The target is thioredoxin from Actinomycetes, a member of a family of small redox proteins. A nanobody is modelled against a site made of loops, helical segments and a little strand, mixing hydrophobic and polar surface.

Target sequence: MAGTVIDVTDADFEARVVKGTGPVPAVFRAEWSDVCRALDPVLVDVAKEYSGRLTVARLDIDESPTTTQKYGINQIPTLHVFKGGRIAGTWIGPANKARVVALVTPHL

Starting nanobody: QGQLVESGGGLVQPGGSLRLSCADAGDDLSRYVTAWYRQAPGKERELVARILLDGKIYYADFVKGRFTISRDNAKSTLYLQMNSLKPEDTAMYYCARFSLTPSGFFEIYWGQGTRVTVSA

Here is the predicted structure of the unmutated complex.
Amino acid sequence: MAGTVIDVTDADFEARVVKGTGPVPAVFRAEWSDVCRALDPVLVDVAKEYSGRLTVARLDIDESPTTTQKYGINQIPTLHVFKGGRIAGTWIGPANKARVVALVTPHL
Amino acid sequence: QGQLVESGGGLVQPGGSLRLSCADAGDDLSRYVTAWYRQAPGKERELVARILLDGKIYYADFVKGRFTISRDNAKSTLYLQMNSLKPEDTAMYYCARFSLTPSGFFEIYWGQGTRVTVSA
């Protein structure tokens, strides 16, 4: 989906992130965390700037604890870049746009 | 590092009650975001209830006033009081603790779970 951040859950993570075409930076986060919410405008900016080349996904750990456990998420926020069904890059903690761009661009 | 240990699960009849406990041997749970999750056989894990640092509480819609989450600061223990239990409440119940680090992210600690079975 060009220019937008998609919200994924346990029900559709496999289809939209793991089996997605092209790289998918997926953010594991919680709505109640200020640090996680501070990423939201960054994710929107990245999705817009790289429209057509990647899909940015967001997963709430409270709504989707099965996927959270499956990928061993023990820290939030966590960004994993999924490409070709595998995790190609990882960042844990607060991130500005430059950090997210540095994480995703090697995989475009 | 603290390990979360759940207890209080068991077999009960529909309409019965159980109180689940979650102890953190290494720390005071009142200083963290804490929560209960559950996973029924063949289903995905789901949030049951959460307490934020300021004491605000969230309950999942399916709880419908039947469960109460609480903490006892003196005992470093998180509780889930479950009343009016239904067969669909049958699940493994897990507690979790979320610790804010100085680096600005949350660390998550999961318990091993305690089993609740509700059947006639």

Every structure and binding outcome here comes from prediction, not measurement. Numbering is sequential along each chain, with no antibody scheme. All mutations are in the binder, and each variant is built on and compared with the working design, the best so far.

## Position 108

Problem: Would Ile108 to Arg, in CDR3, disrupt binding?

Solution: No, predicted binding looks undisturbed. Arginine keeps the backbone hydrogen bond to target Asn74 and adds bonds to target Ile73 and Asn74, but binder Tyr37 loses its contacts. These effects may cancel, and Ile108 stays.

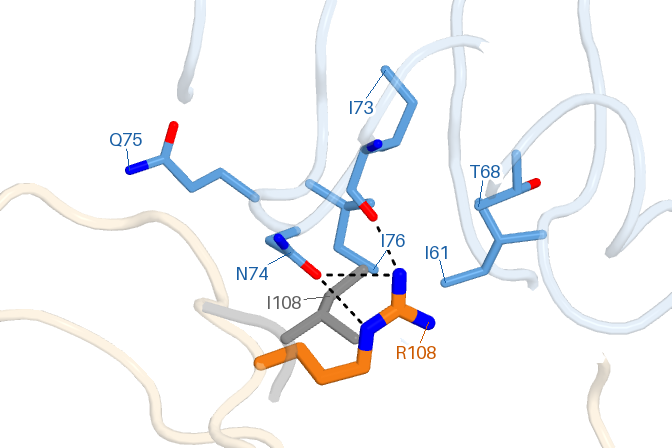
Ile108 to Arg near target Ile73 and Asn74, with the old side chain gray, the new orange and the target blue. Throughout, dashed lines are the polar contacts of just the one model drawn; the description keeps to bonds found in a majority of the models.

## Positions 106 and 107

Problem: True or false: Phe106 to Leu with Glu107 to Tyr, both in CDR3, would cost some binding.

Solution: True, predicted binding falls, and the variant cannot be placed reliably. Phe106 lay against target Trp32, Ser33 and Ile76, while Glu107 only grazed the target. Losing the ring may matter, though either mutation could be responsible.

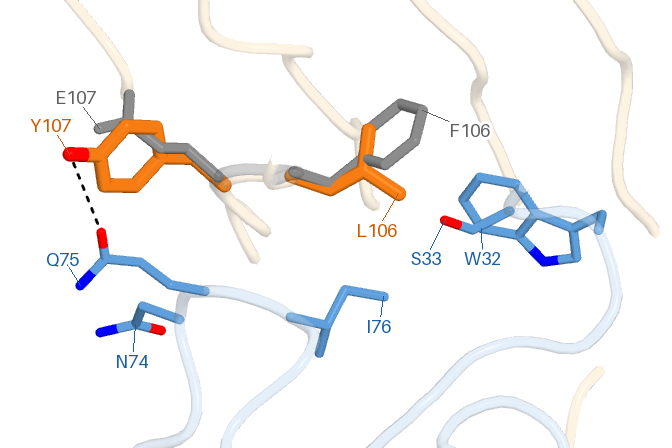
Phe106 to Leu and Glu107 to Tyr near target Trp32, Gln75 and Ile76.

## Position 52

Problem: If the CDR2 variant Leu52 to Phe were made, would it lose grip?

Solution: Yes, its modelled grip loosens. Both side chains rest on target Trp32, and the small changes elsewhere do not clearly explain the loss.

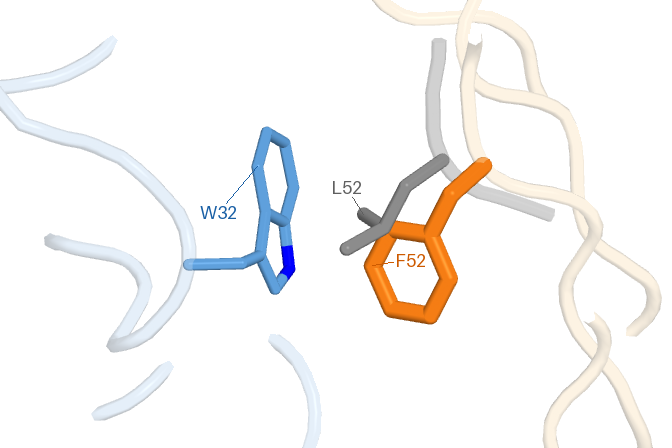
Leu52 to Phe beside target Trp32.

## Position 105

Problem: True or false: Phe105 to Thr, in CDR3, changes binding very little.

Solution: False; predicted binding improves. Phenylalanine touched target Gln75, Ile92 and Gly93. Threonine gives up Ile92 but reaches target Ile76 and Pro77 and hydrogen-bonds to Gln75, suggesting that a small polar group suits this spot. Thr105 joins the working design.

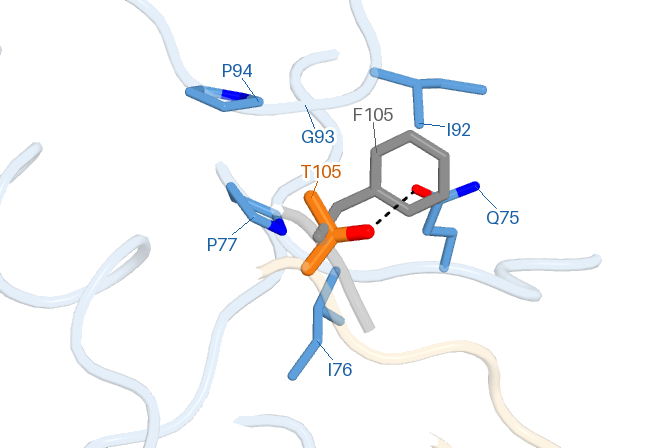
Phe105 to Thr among target Gln75, Ile76, Pro77 and Ile92.

## Positions 104 and 108

Problem: How does binding shift, if at all, with Gly104 to Leu and Ile108 to Arg in CDR3?

Solution: Predicted binding shifts sharply downward. Where glycine hardly met the target, leucine contacts target Pro94 and bonds to the Ile76 backbone. The binder moves, and its residue 108 loses the backbone bond to target Asn74. Arg108 alone was tolerated earlier, so suspicion falls on Leu104.

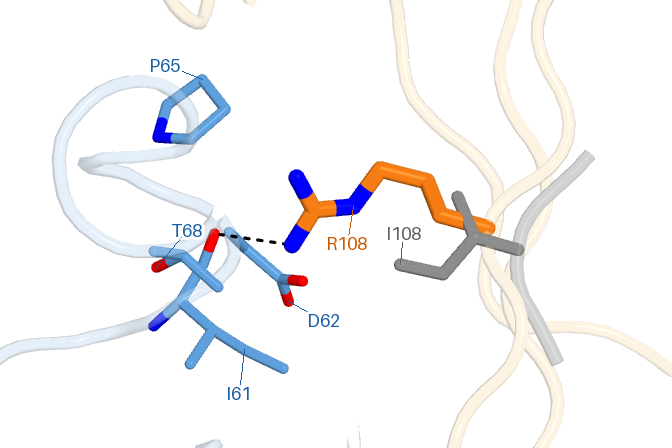
Ile108 to Arg near target Ile61 and Pro65, with the old binder laid onto the new pose.

## Positions 106 and 108

Problem: Would Phe106 to Asp with Ile108 to Asn disrupt binding?

Solution: Yes, predicted binding is severely disrupted, and no dependable complex emerges. The old side chains covered target Trp32, Ile76 and Ile73, a hydrophobic surface that small polar replacements probably suit poorly.

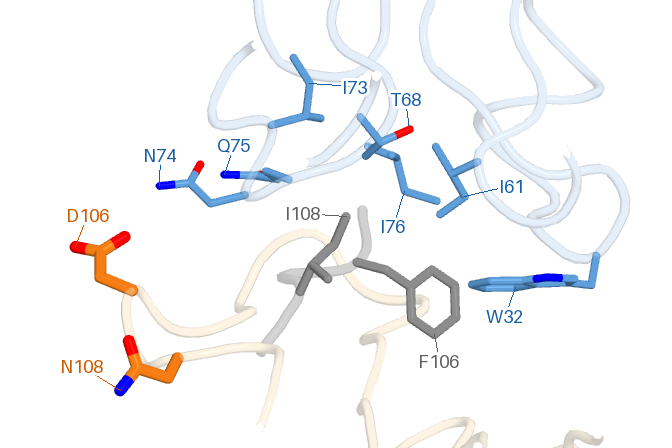
Phe106 to Asp and Ile108 to Asn, laid onto the earlier pose, near target Trp32, Ile73 and Ile76.

## Positions 33 and 107

Problem: True or false: Val33 to Pro, in CDR1, with Glu107 to Thr would cost some binding.

Solution: True, much of the predicted binding is lost. Proline drops valine's contact with target Trp32, and threonine only brushes target Gln75, where glutamate had rested. Either loss could contribute.

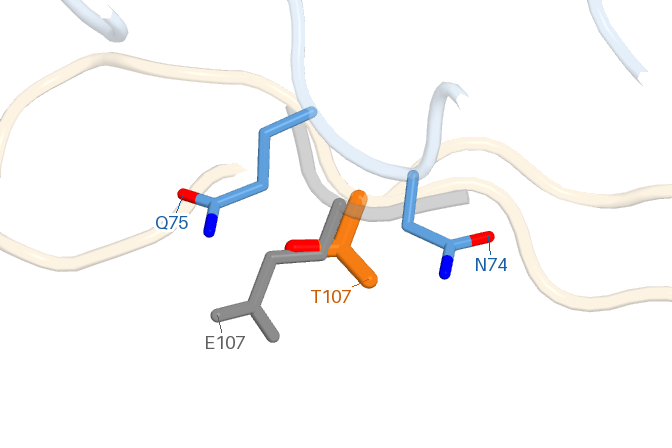
Glu107 to Thr beside target Asn74 and Gln75.

## Positions 106 and 108 again

Problem: If a variant combined Phe106 to Tyr and Ile108 to Arg, would it lose grip?

Solution: No, its modelled grip tightens. Tyrosine keeps the ring's packing and adds a hydrogen bond to target Asp34. Arginine trades isoleucine's packing for a salt bridge to target Asp62, retaining the backbone bond to Asn74. Arg108 made little difference before Thr105 was present, but its share here is unknown. Both mutations are carried forward.

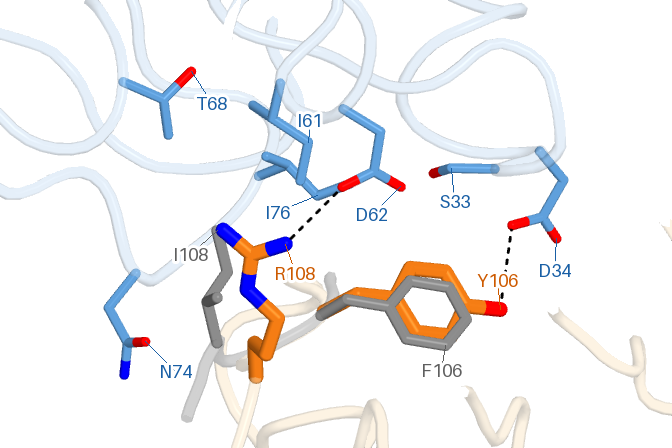
Phe106 to Tyr and Ile108 to Arg near target Asp34, Asp62 and Asn74.

## Position 106

Problem: True or false: Tyr106 to Arg changes binding very little.

Solution: False; predicted binding deteriorates greatly, leaving no trustworthy pose. A flexible, charged chain apparently cannot replace the flat ring against target Trp32 and Ile76, even with target Asp34 nearby.

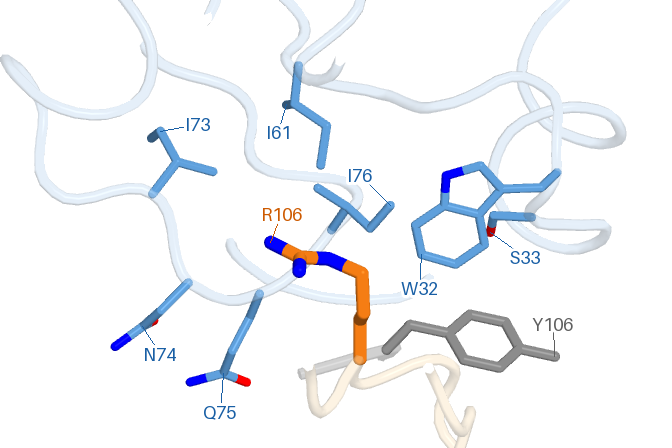
Tyr106 to Arg near target Trp32, Ser33 and Ile76.

## Positions 101 and 104

Problem: How does binding respond to Thr101 to Arg with Gly104 to His, both in CDR3?

Solution: Predicted binding drops steeply. Both original residues only skimmed the target. Arg101 finds no lasting partner, while His104 meets target Pro94 and the Ile76 backbone. The binder moves, as it did with Leu104, hinting that bulk here disturbs the fit.

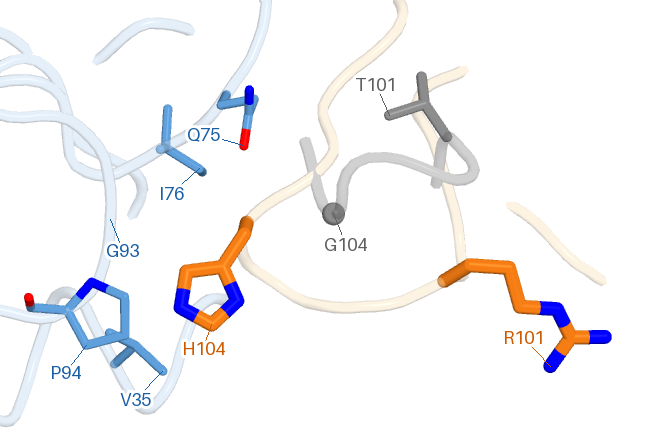
Gly104 to His and Thr101 to Arg near target Ile76 and Pro94, with the old binder laid onto the new pose.

## Position 98

Problem: Would Phe98 to Ile, in CDR3, disrupt binding?

Solution: Yes, predicted binding weakens. Phenylalanine spans target Trp32 and Ile61, whereas isoleucine reaches only Trp32 and the pose changes. The ring's reach probably helps seat the binder.

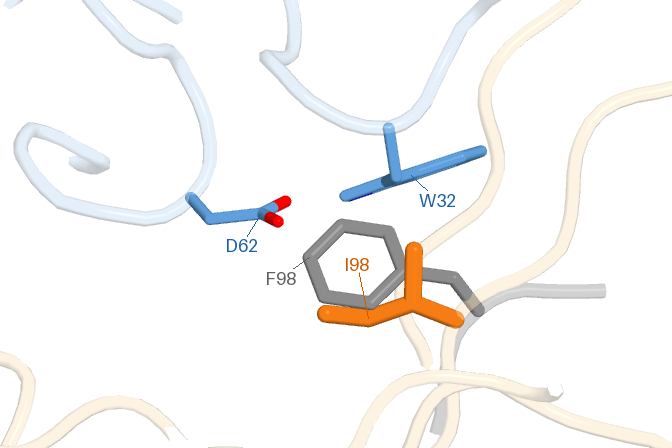
Phe98 to Ile near target Trp32 and Asp62, with the old binder laid onto the new pose.

## Positions 99 and 106

Problem: True or false: Ser99 to Asp with Tyr106 to His, both in CDR3, would cost some binding.

Solution: False; the variant gains predicted binding. Histidine preserves the ring contacts and hydrogen-bonds to target Ser33 instead of Asp34. Binder residue 99 makes no stable contact before or after, though it might influence the loop's shape. The credit cannot be divided, and both mutations enter the working design.

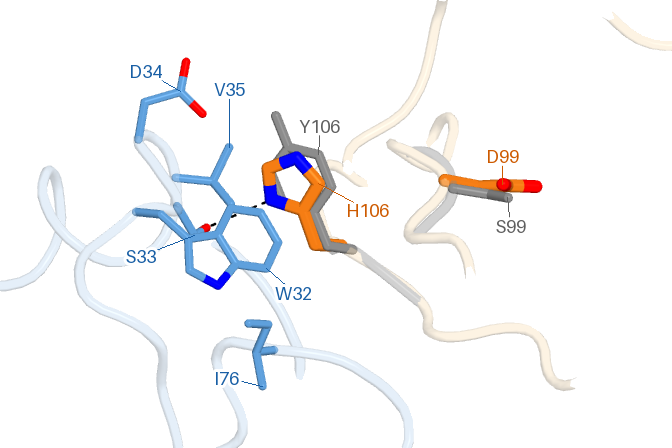
Tyr106 to His and Ser99 to Asp with target Trp32, Ser33 and Asp34.

## Positions 100 and 106

Problem: If CDR3 carried Leu100 to Tyr and His106 to Thr, would the binder lose grip?

Solution: Yes, its modelled grip loosens greatly. Thr106 still touches target Trp32 and Ile76 but loses Ser33, and Tyr100 gives up leucine's faint contact with target Val35. The missing ring at 106 is a plausible cause, though not isolated.

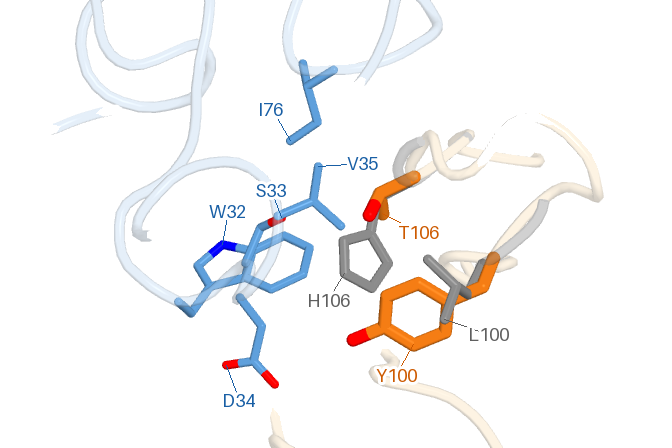
His106 to Thr and Leu100 to Tyr near target Trp32, Ser33 and Val35.

## Positions 101 and 106

Problem: True or false: Thr101 to Val with His106 to Arg changes binding very little.

Solution: False; predicted binding deteriorates sharply, and the binder's placement becomes uncertain. Thr101 was peripheral, while His106 sat against target Trp32, Ser33 and Ile76. Arg106 is the likelier cause, given its earlier effect alone.

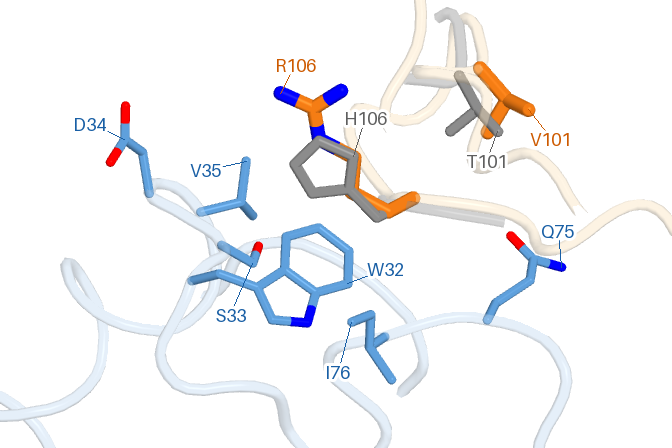
His106 to Arg and Thr101 to Val near target Trp32, Ser33 and Gln75.

## Position 107

Problem: Can you tell how binding shifts, if at all, with Glu107 to Gly?

Solution: It shifts far downward in the prediction. Glutamate hydrogen-bonded to target Asn74 and lay against Gln75, and glycine scarcely reaches either. Its flexibility may also loosen the loop.

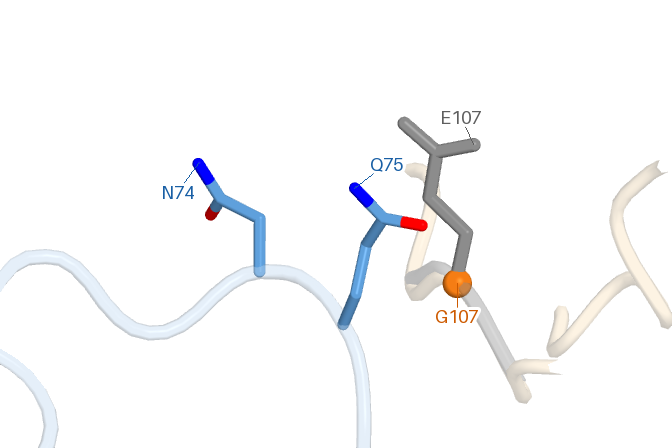
Glu107 to Gly beside target Asn74 and Gln75.

## Positions 52 and 104

Problem: Would Leu52 to Tyr with Gly104 to Met disrupt binding?

Solution: Yes, predicted binding suffers heavily. Tyr52 keeps leucine's contact with target Trp32 and Met104 presses on target Pro94, but binder Phe98 loses target Ile61. Both mutations add bulk where it accompanied earlier losses, so both may contribute.

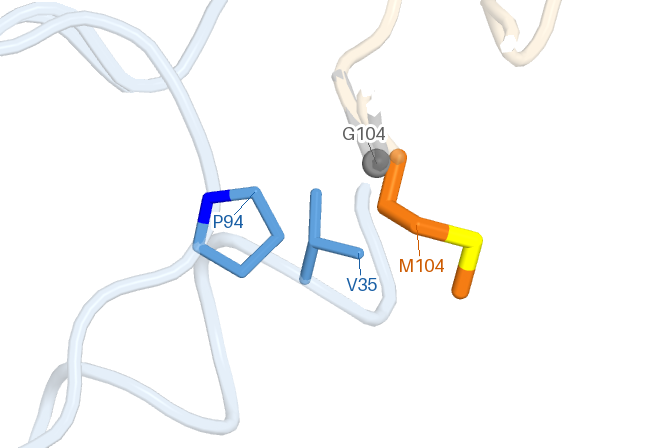
Gly104 to Met near target Val35 and Pro94.

## Positions 33 and 52

Problem: True or false: Val33 to Ile with Leu52 to Asp would cost some binding.

Solution: True, predicted binding declines. Ile33 maintains contact with target Trp32, but Asp52 nearly loses it. Binder Arg50 also loses its salt bridge to target Asp62, perhaps diverted by the new negative charge.

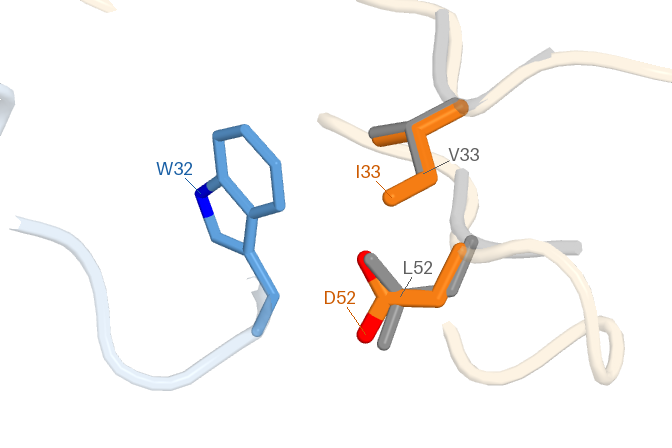
Val33 to Ile and Leu52 to Asp beside target Trp32.

## What the target wants

The best design carries Ser99 to Asp, Phe105 to Thr, Phe106 to His and Ile108 to Arg. Its predicted binding is far better than the starting nanobody's, and its interface is modelled with confidence.

Final sequence: QGQLVESGGGLVQPGGSLRLSCADAGDDLSRYVTAWYRQAPGKERELVARILLDGKIYYADFVKGRFTISRDNAKSTLYLQMNSLKPEDTAMYYCARFDLTPSGTHERYWGQGTRVTVSA

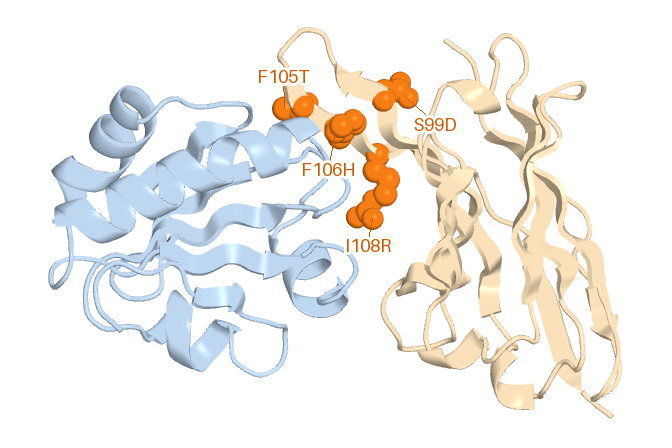
The final complex, with the target pale blue, the binder pale orange and side chains that differ from the start as orange spheres.

The predictions favor surrounding target Trp32 with compact hydrophobic side chains at binder positions 33 and 52, phenylalanine at 98, and a ring that can hydrogen-bond at 106. In CDR3, the backbones of residues 106 and 108 pair with target Ile76 and Asn74, supported by polar contacts from binder Thr105 and Glu107. Target Asp62 is met by positive charges from binder Arg50 and Arg108 and a hydrogen bond from framework Tyr37.

They disfavor non-aromatic residues at binder position 106, rings or an acid at 52, isoleucine at 98 and removing the glutamate at 107. They also favor keeping Gly104, although its larger replacements were only tried alongside other mutations.